Nanobody substitutions against an Aquimarina CheY-like receiver domain

Target, a CheY chemotaxis protein or CheY-like receiver domain from Aquimarina: MFKSVLLIDDNRCDNFVHRKIIERFQFAKYVYDCRDGQEALDFLNQYKNPDSTVVNPEIIFLDINMPVMNGWEFLEEYNQLKPDLQQQHIIVMLSTSANPTDKFKAKNHPFVLDFMSKPLSKEKLEKIKTVLEYEK

Starting nanobody: QVQLQESGGGLVQPGGSLRLSCAASGSRFLIIRMGWYRQPPGKQREWVATINFKGGTLYADSVKGRFAISRDNAKNTVYLQMNDLKPEDTAVYYCNAHTYKGESWGQGTQVTVSS

Modelled complex:
Amino acid sequence: MFKSVLLIDDNRCDNFVHRKIIERFQFAKYVYDCRDGQEALDFLNQYKNPDSTVVNPEIIFLDINMPVMNGWEFLEEYNQLKPDLQQQHIIVMLSTSANPTDKFKAKNHPFVLDFMSKPLSKEKLEKIKTVLEYEK
Amino acid sequence: QVQLQESGGGLVQPGGSLRLSCAASGSRFLIIRMGWYRQPPGKQREWVATINFKGGTLYADSVKGRFAISRDNAKNTVYLQMNDLKPEDTAVYYCNAHTYKGESWGQGTQVTVSS
Repeated sequence: MFKSVLLIDDNRCDNFVHRKIIERFQFAKYVYDCRDGQEALDFLNQYKNPDSTVVNPEIIFLDINMPVMNGWEFLEEYNQLKPDLQQQHIIVMLSTSANPTDKFKAKNHPFVLDFMSKPLSKEKLEKIKTVLEYEK
Repeated sequence: QVQLQESGGGLVQPGGSLRLSCAASGSRFLIIRMGWYRQPPGKQREWVATINFKGGTLYADSVKGRFAISRDNAKNTVYLQMNDLKPEDTAVYYCNAHTYKGESWGQGTQVTVSS
């Protein structure tokens, strides 16, 4: 079980559903959510405060299609953050569509683990776990 | 418990080059990123460069264009090619590796740039 995950999605229903899926399968102890890219950047800067009770997210589930700051624009801002001010997170991009351009971009992005369609499922969560937790 | 072994430090003249290596062993988890930090004399440790398991790289502004980080996944080894070295690059260089369980640090290797 991961310690914490962050959901970044402007759709409250998707955030709620994904929180429930993550909790049902005991994928993470803490589940945080943000409704836009700026809220997420502010959140990520907060966990570095020694007085903060926020557990640094190990995995970020990032929706691609968001208003104001889409998932790709969020990644541009995220990649400019200094690593000593944050731990680099495992990023999984989420989309409602199998857009081949987005899938190709995610596959070739240096800081993206994977691209997955919404909704998350047991199988998708197990795939992430298998990639990160391999035995010799 | 990731074990990290740095090598390749030394004394070099300004404008010269060095290549640092850091070999990782003992991890049963994916090493999601490896990187280099440095501690100049009398100063705090500062970040230099990072590479993730897919080859993505980030650099501190002070070294961008002069340093190149790379990774050999088969050997679980990261390299820092340091070119056009300047006296301000003098520091102990530390390797760092991160899994989703936490991070590990090497013991450091001294780089001295002096005429």

The site spans three main stretches of the target, N79–I90, K107–D114 and V131–K136, along with F2. Numbering runs sequentially along each chain, not by an antibody scheme, and residues belong to the nanobody unless assigned to the target. All structures and outcomes here are computed from models of the interface, not measured. Each candidate is made from and compared with the template, the best design so far, which changes only where stated.

1. Is the target predicted to be bound less tightly after R33P? Result: Yes, far less tightly. R33 in CDR1 only grazes target Q87 and Q88, yet with proline the nanobody cannot be reliably placed. Proline may distort the local backbone.

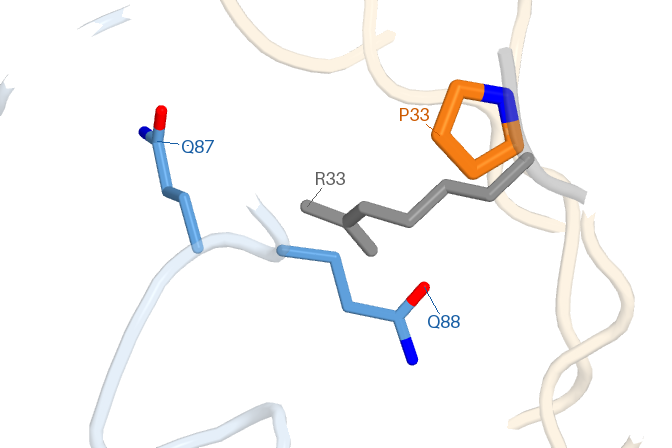
R33P overlaid on the earlier pose, with the old side chain gray, the new one orange, and target Q87 and Q88 blue. The close-ups each come from a single predicted structure, whose polar contacts are dashed; a bond that most other predictions lack is treated as absent in the text.

2. True or false: L58I changes predicted binding very little. Result: True. Leucine at this CDR2 position brushes target N79 and F111, while isoleucine brushes target P83, Q86 and F111, exchanging one marginal fit for another.

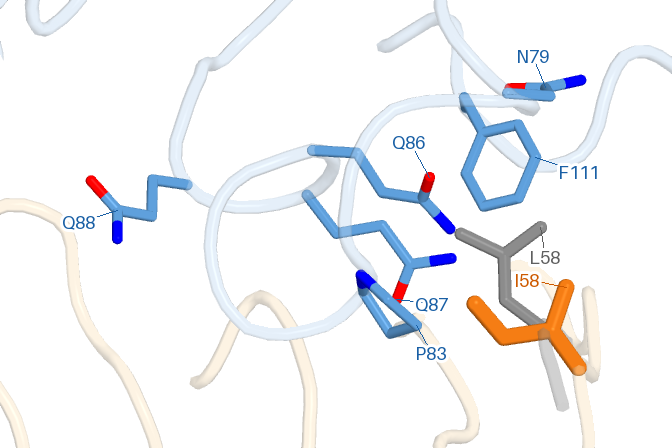
L58I near target N79, P83, Q86 and F111.

3. Does T50S/G56A improve modelled binding over the template? Result: No, it is on a par. In CDR2, S50 picks up a faint contact with target Q87, and A56 rests against target P110 more fully than glycine does. K54 loses its hydrogen bond to the target A106 backbone, perhaps offsetting this.

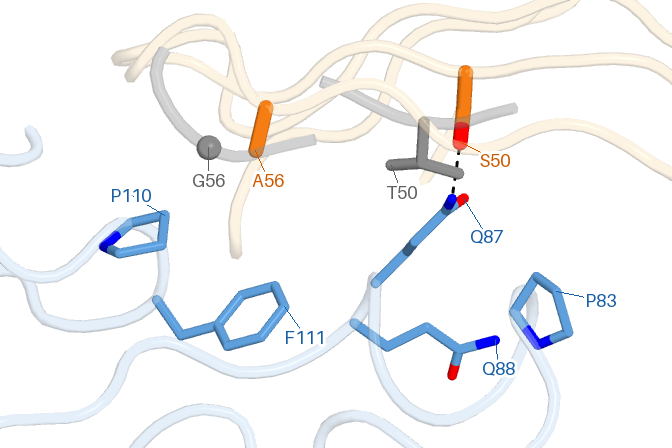
T50S/G56A near target Q87 and P110.

4. Might K54R be expected to bind more poorly? Result: No; it should bind far better, and it becomes the template. Both CDR2 side chains lie against target K107, but lysine hydrogen-bonds to the target backbone at A106 and V112, and arginine at L113. Elsewhere, R33 bonds to the target H89 backbone, T50 bonds to target Q87, and framework W47 meets target N79. The benefit may lie in this wider tightening.

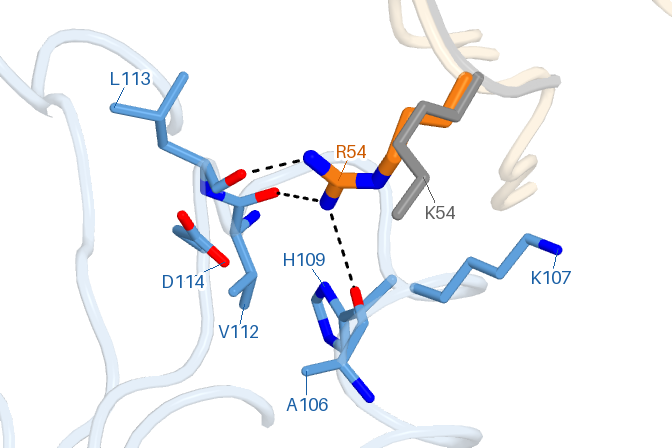
K54R near target K107, V112 and L113, with the old nanobody overlaid on the new pose.

5. Is predicted binding gained or reduced with T50V/T57Q? Result: Neither; it is about the same. V50 gives up the hydrogen bond to target Q87 but adds target F111 to its P110 contact, a plausible nonpolar compensation. Position 57 stays peripheral.

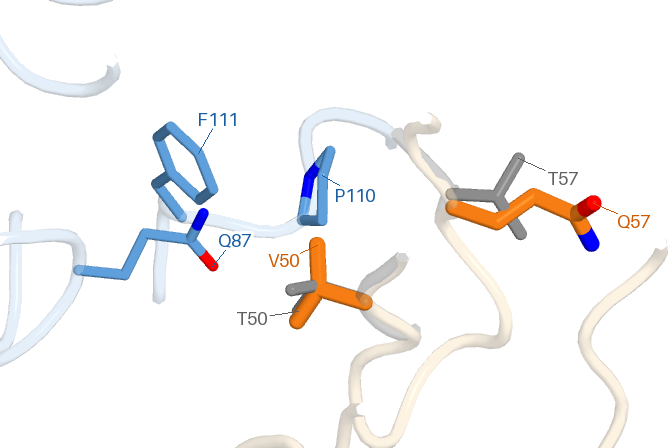
T50V/T57Q near target Q87, P110 and F111.

6. Will modelled binding be weaker after R33L/R54G? Result: Yes, far weaker. No dependable binding arrangement emerges. Leucine cannot reproduce R33's hydrogen bonds to the target backbone at Q87 and H89, nor glycine R54's bond to target L113. This candidate cannot separate the losses.

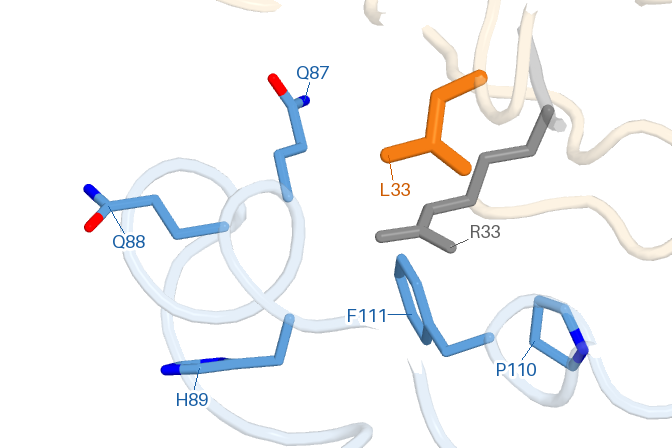
R33L near target Q87, H89 and F111.

7. True or false: R54K/Y100L changes predicted binding very little. Result: False; it deteriorates sharply. K54 bonds to the target backbone at K107, H109 and V112 instead of L113. In CDR3, L100 keeps target F2 and L132 but loses E133. The nanobody shifts, and R33 loses its bond to target H89; either substitution could contribute.

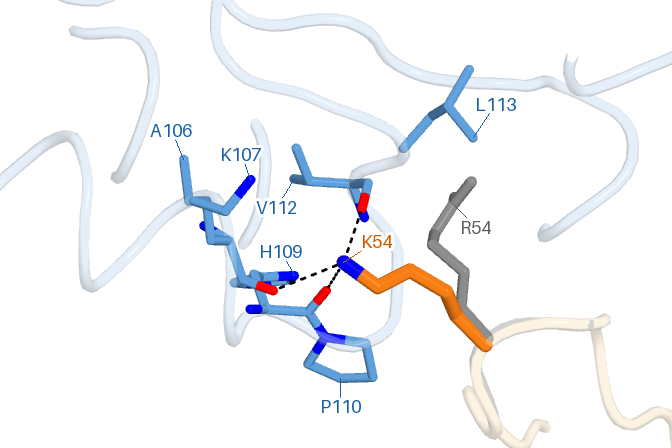
R54K near target K107, H109, V112 and L113, with the old nanobody overlaid on the new pose.

8. Does N52G/L58F improve computed binding? Result: No, it declines steeply. Glycine removes N52's hydrogen bond to the target H109 backbone and most of its packing against target P110. The bulkier F58 keeps target F111 but exchanges P110 for N79. Together they appear to loosen the hold on this target loop.

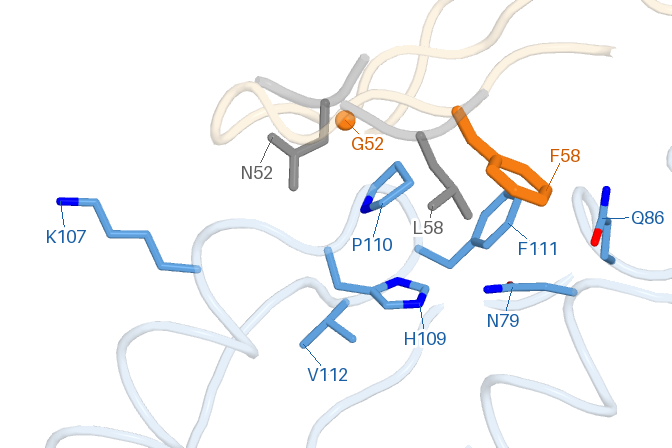
N52G/L58F near target N79, H109, P110 and F111.

9. Might L58G be expected to bind more poorly? Result: No; binding should be similar. Leucine's packing against target P110 and F111 largely disappears, but R33 and W47 now meet target F111, possibly covering for it.

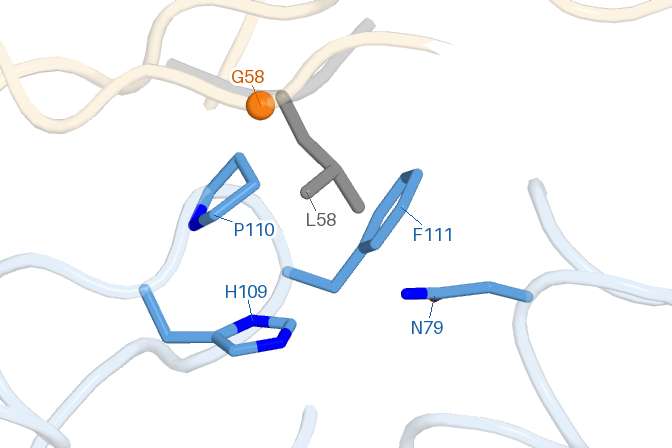
L58G near target P110 and F111.

10. Is predicted binding gained or reduced with H98L/E103A? Result: Gained, and both substitutions enter the template. In CDR3, L98 lies against target Q88 as histidine does, while A103 forfeits glutamate's hydrogen bond to it. R33 gains packing and a backbone bond at target F111, and framework Y37 meets target P83. A less polar CDR3 may seat the nanobody better, though neither substitution is tested alone.

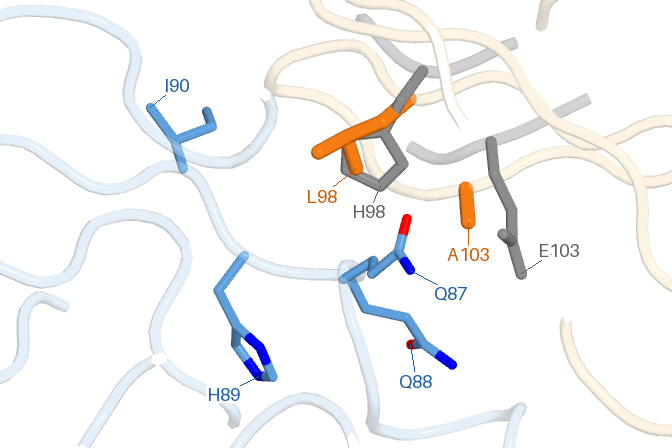
H98L/E103A near target Q87, Q88, H89 and I90.

11. Is the target predicted to be bound less tightly after S27N/T50I? Result: Yes, less tightly. Position 27 makes no lasting contact either way. I50 trades the bond to target Q87 for packing against target P110 and F111, and R33 loses its bond to target F111. A new salt bridge from R54 to target D114 does not make up the difference. Since valine is tolerated in candidate 5, extra bulk is a possible cause.

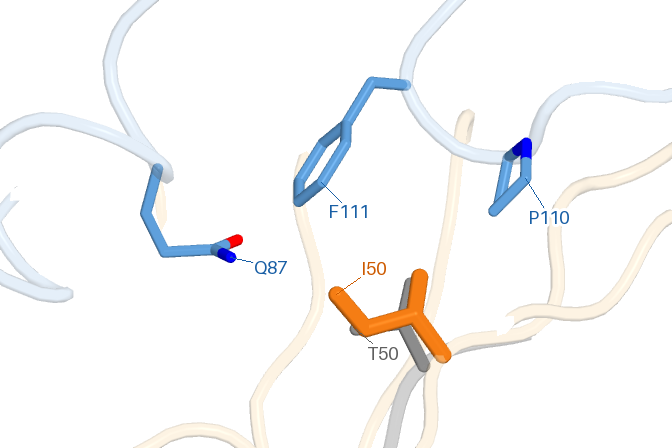
T50I near target Q87, P110 and F111.

12. True or false: R28T/R54G changes modelled binding very little. Result: True. Glycine loses R54's bonds to the target backbone at K107, V112 and L113, while position 28 remains at the fringe. L30 gains contacts with target L132 and E133, which may compensate, but the contacts do not fully explain why arginine is dispensable here.

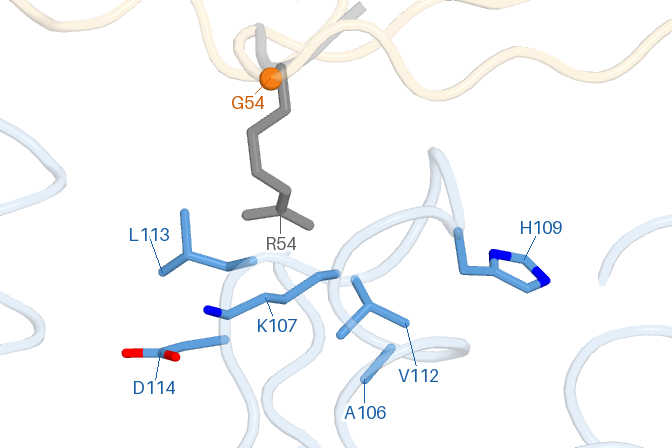
R54G near target K107, V112 and L113.

13. Does F53V/L58I improve predicted binding? Result: No, it declines. In CDR2, F53 rests against target L113, whereas the shorter valine finds no stable partner. I58 retains target P110 and F111, and L58I alone is neutral in candidate 2, so the missing ring is the likelier cause.

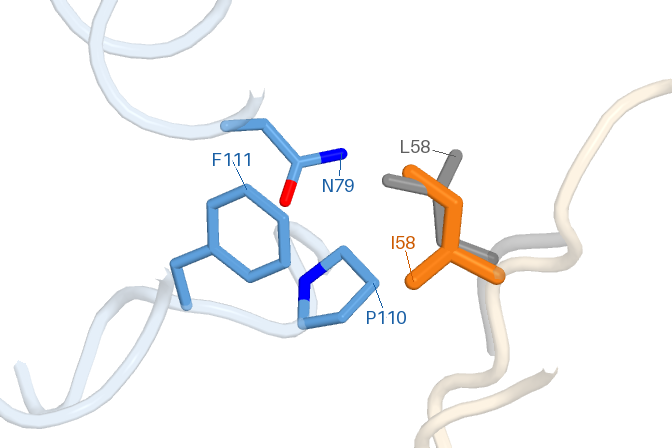
L58I near target N79, P110 and F111.

14. Might R28T/L30N be expected to bind more poorly? Result: No; it should bind better, and it becomes the template. In CDR1, N30 keeps the backbone-to-backbone bond with target L132 and settles against target L132 and E133. Its amide bonds to the target V131 backbone, and its own backbone to target E133. T28 stays marginal, so the contacts suggest a larger role for asparagine without proving it.

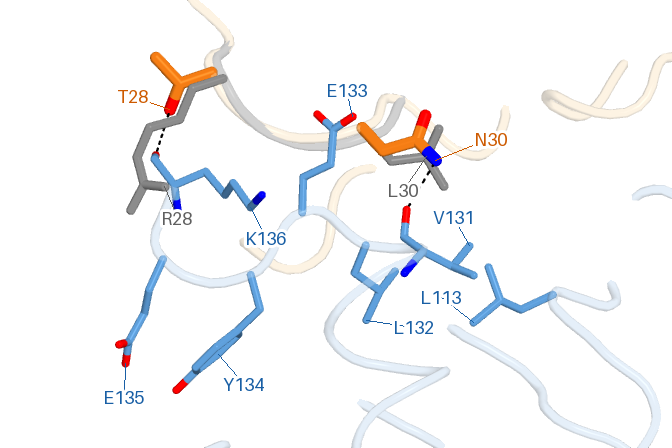
R28T/L30N near target V131, L132, E133 and K136.

15. Is computed binding gained or reduced with I32V/G56D? Result: Greatly reduced. I32 in CDR1 fits against the hydrophobic target residues I90, L113 and L132; of these, V32 keeps only L113 as the nanobody docks differently. D56 loses glycine's light contact with target N108 and P110. The smaller side chain, the new charge or both could be responsible.

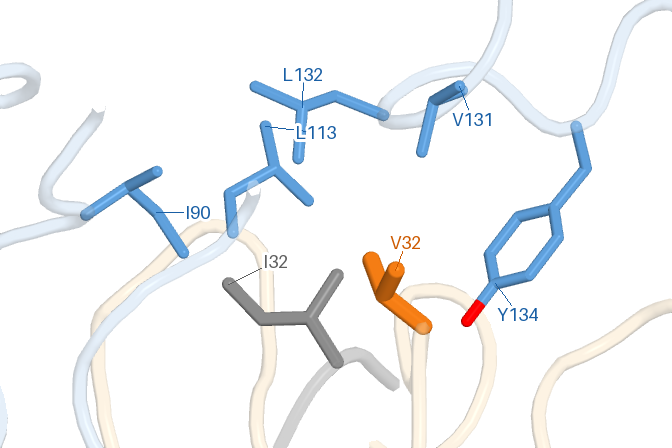
I32V near target I90, L113, V131 and L132.

16. Will predicted binding be weaker after R33P/T50R? Result: Yes, far weaker. In the template, R33 bonds to the target backbone at Q87, H89, P110 and F111, and T50 bonds to target Q87. The candidate has no trustworthy placement. Proline cannot supply that network, and arginine at 50 may crowd it.

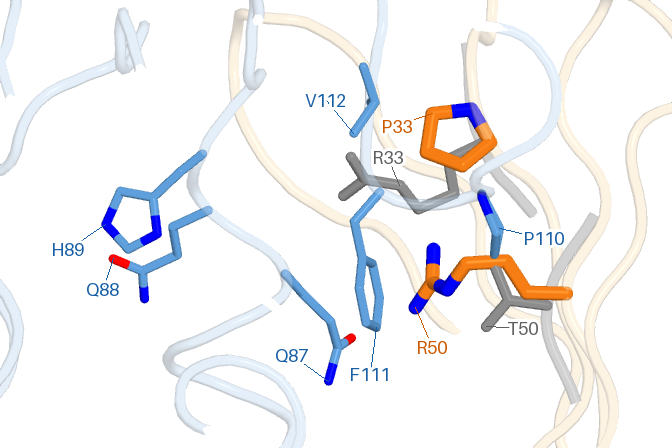
R33P/T50R near target Q87, H89, P110 and F111.

17. True or false: F29Y changes modelled binding very little. Result: False; it deteriorates. F29 in CDR1 leans on target E135, while tyrosine moves to target E133 and K136, bonding to the latter's backbone. Neighbouring N30 loses its bonds to target V131 and L132, apparently a greater cost than the new bond repays.

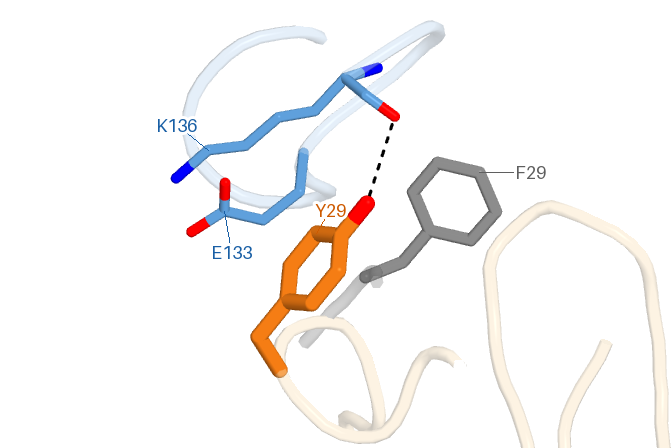
F29Y near target E133 and K136, with the old nanobody overlaid on the new pose.

18. Does Y100A improve predicted binding? Result: No, it is on a par. Alanine loses contact with target F2 and the bond to the target E135 backbone but still meets target L132 and Y134. New hydrogen bonds from Y37 to target Q86 and Q88 may balance the loss.

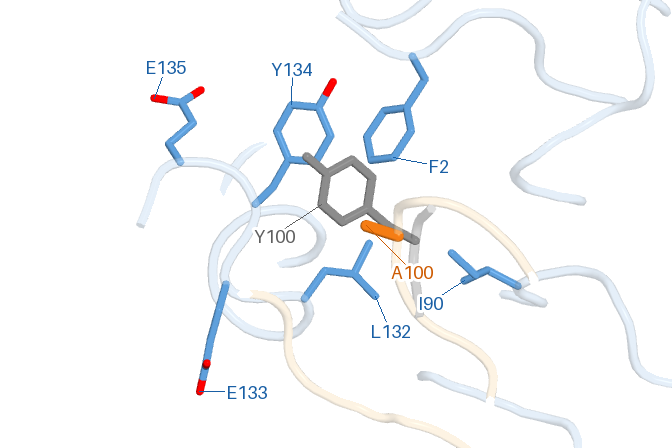
Y100A near target F2, L132, Y134 and E135.

The best design is candidate 14, which carries R28T/L30N/K54R/H98L/E103A and is predicted to bind far better than the start, with a confidently modelled interface.

Final sequence: QVQLQESGGGLVQPGGSLRLSCAASGSTFNIIRMGWYRQPPGKQREWVATINFRGGTLYADSVKGRFAISRDNAKNTVYLQMNDLKPEDTAVYYCNALTYKGASWGQGTQVTVSS

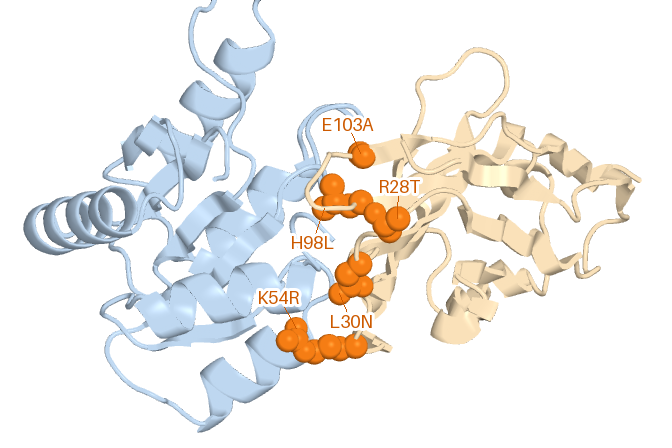
The final complex, with the target pale blue, the nanobody pale orange, and side chains that differ from the start as orange spheres.

The predictions favor a binder that hydrogen-bonds to this target's exposed backbone. Arginine at 33 bridges the target loops around H89 and F111, and every candidate lacking it fares far worse. Asparagines at 30 and 52 engage target V131 and H109, respectively. At 54, arginine is favored over lysine, although glycine is tolerated alongside R28T in a later template.

They also favor substantial hydrophobic side chains beside target L113: isoleucine at 32 and phenylalanine at 53. Phenylalanine suits position 29, a small side chain suits 50, and the less polar L98/A103 pair suits the surface around target Q88. Positions 58 and 100 can each be trimmed with little predicted cost.

The models disfavor proline at 33 and tyrosine at 29. Paired substitutions also caution against adding bulk at 50 or charge at 56, and against shrinking 32, 52 or 53.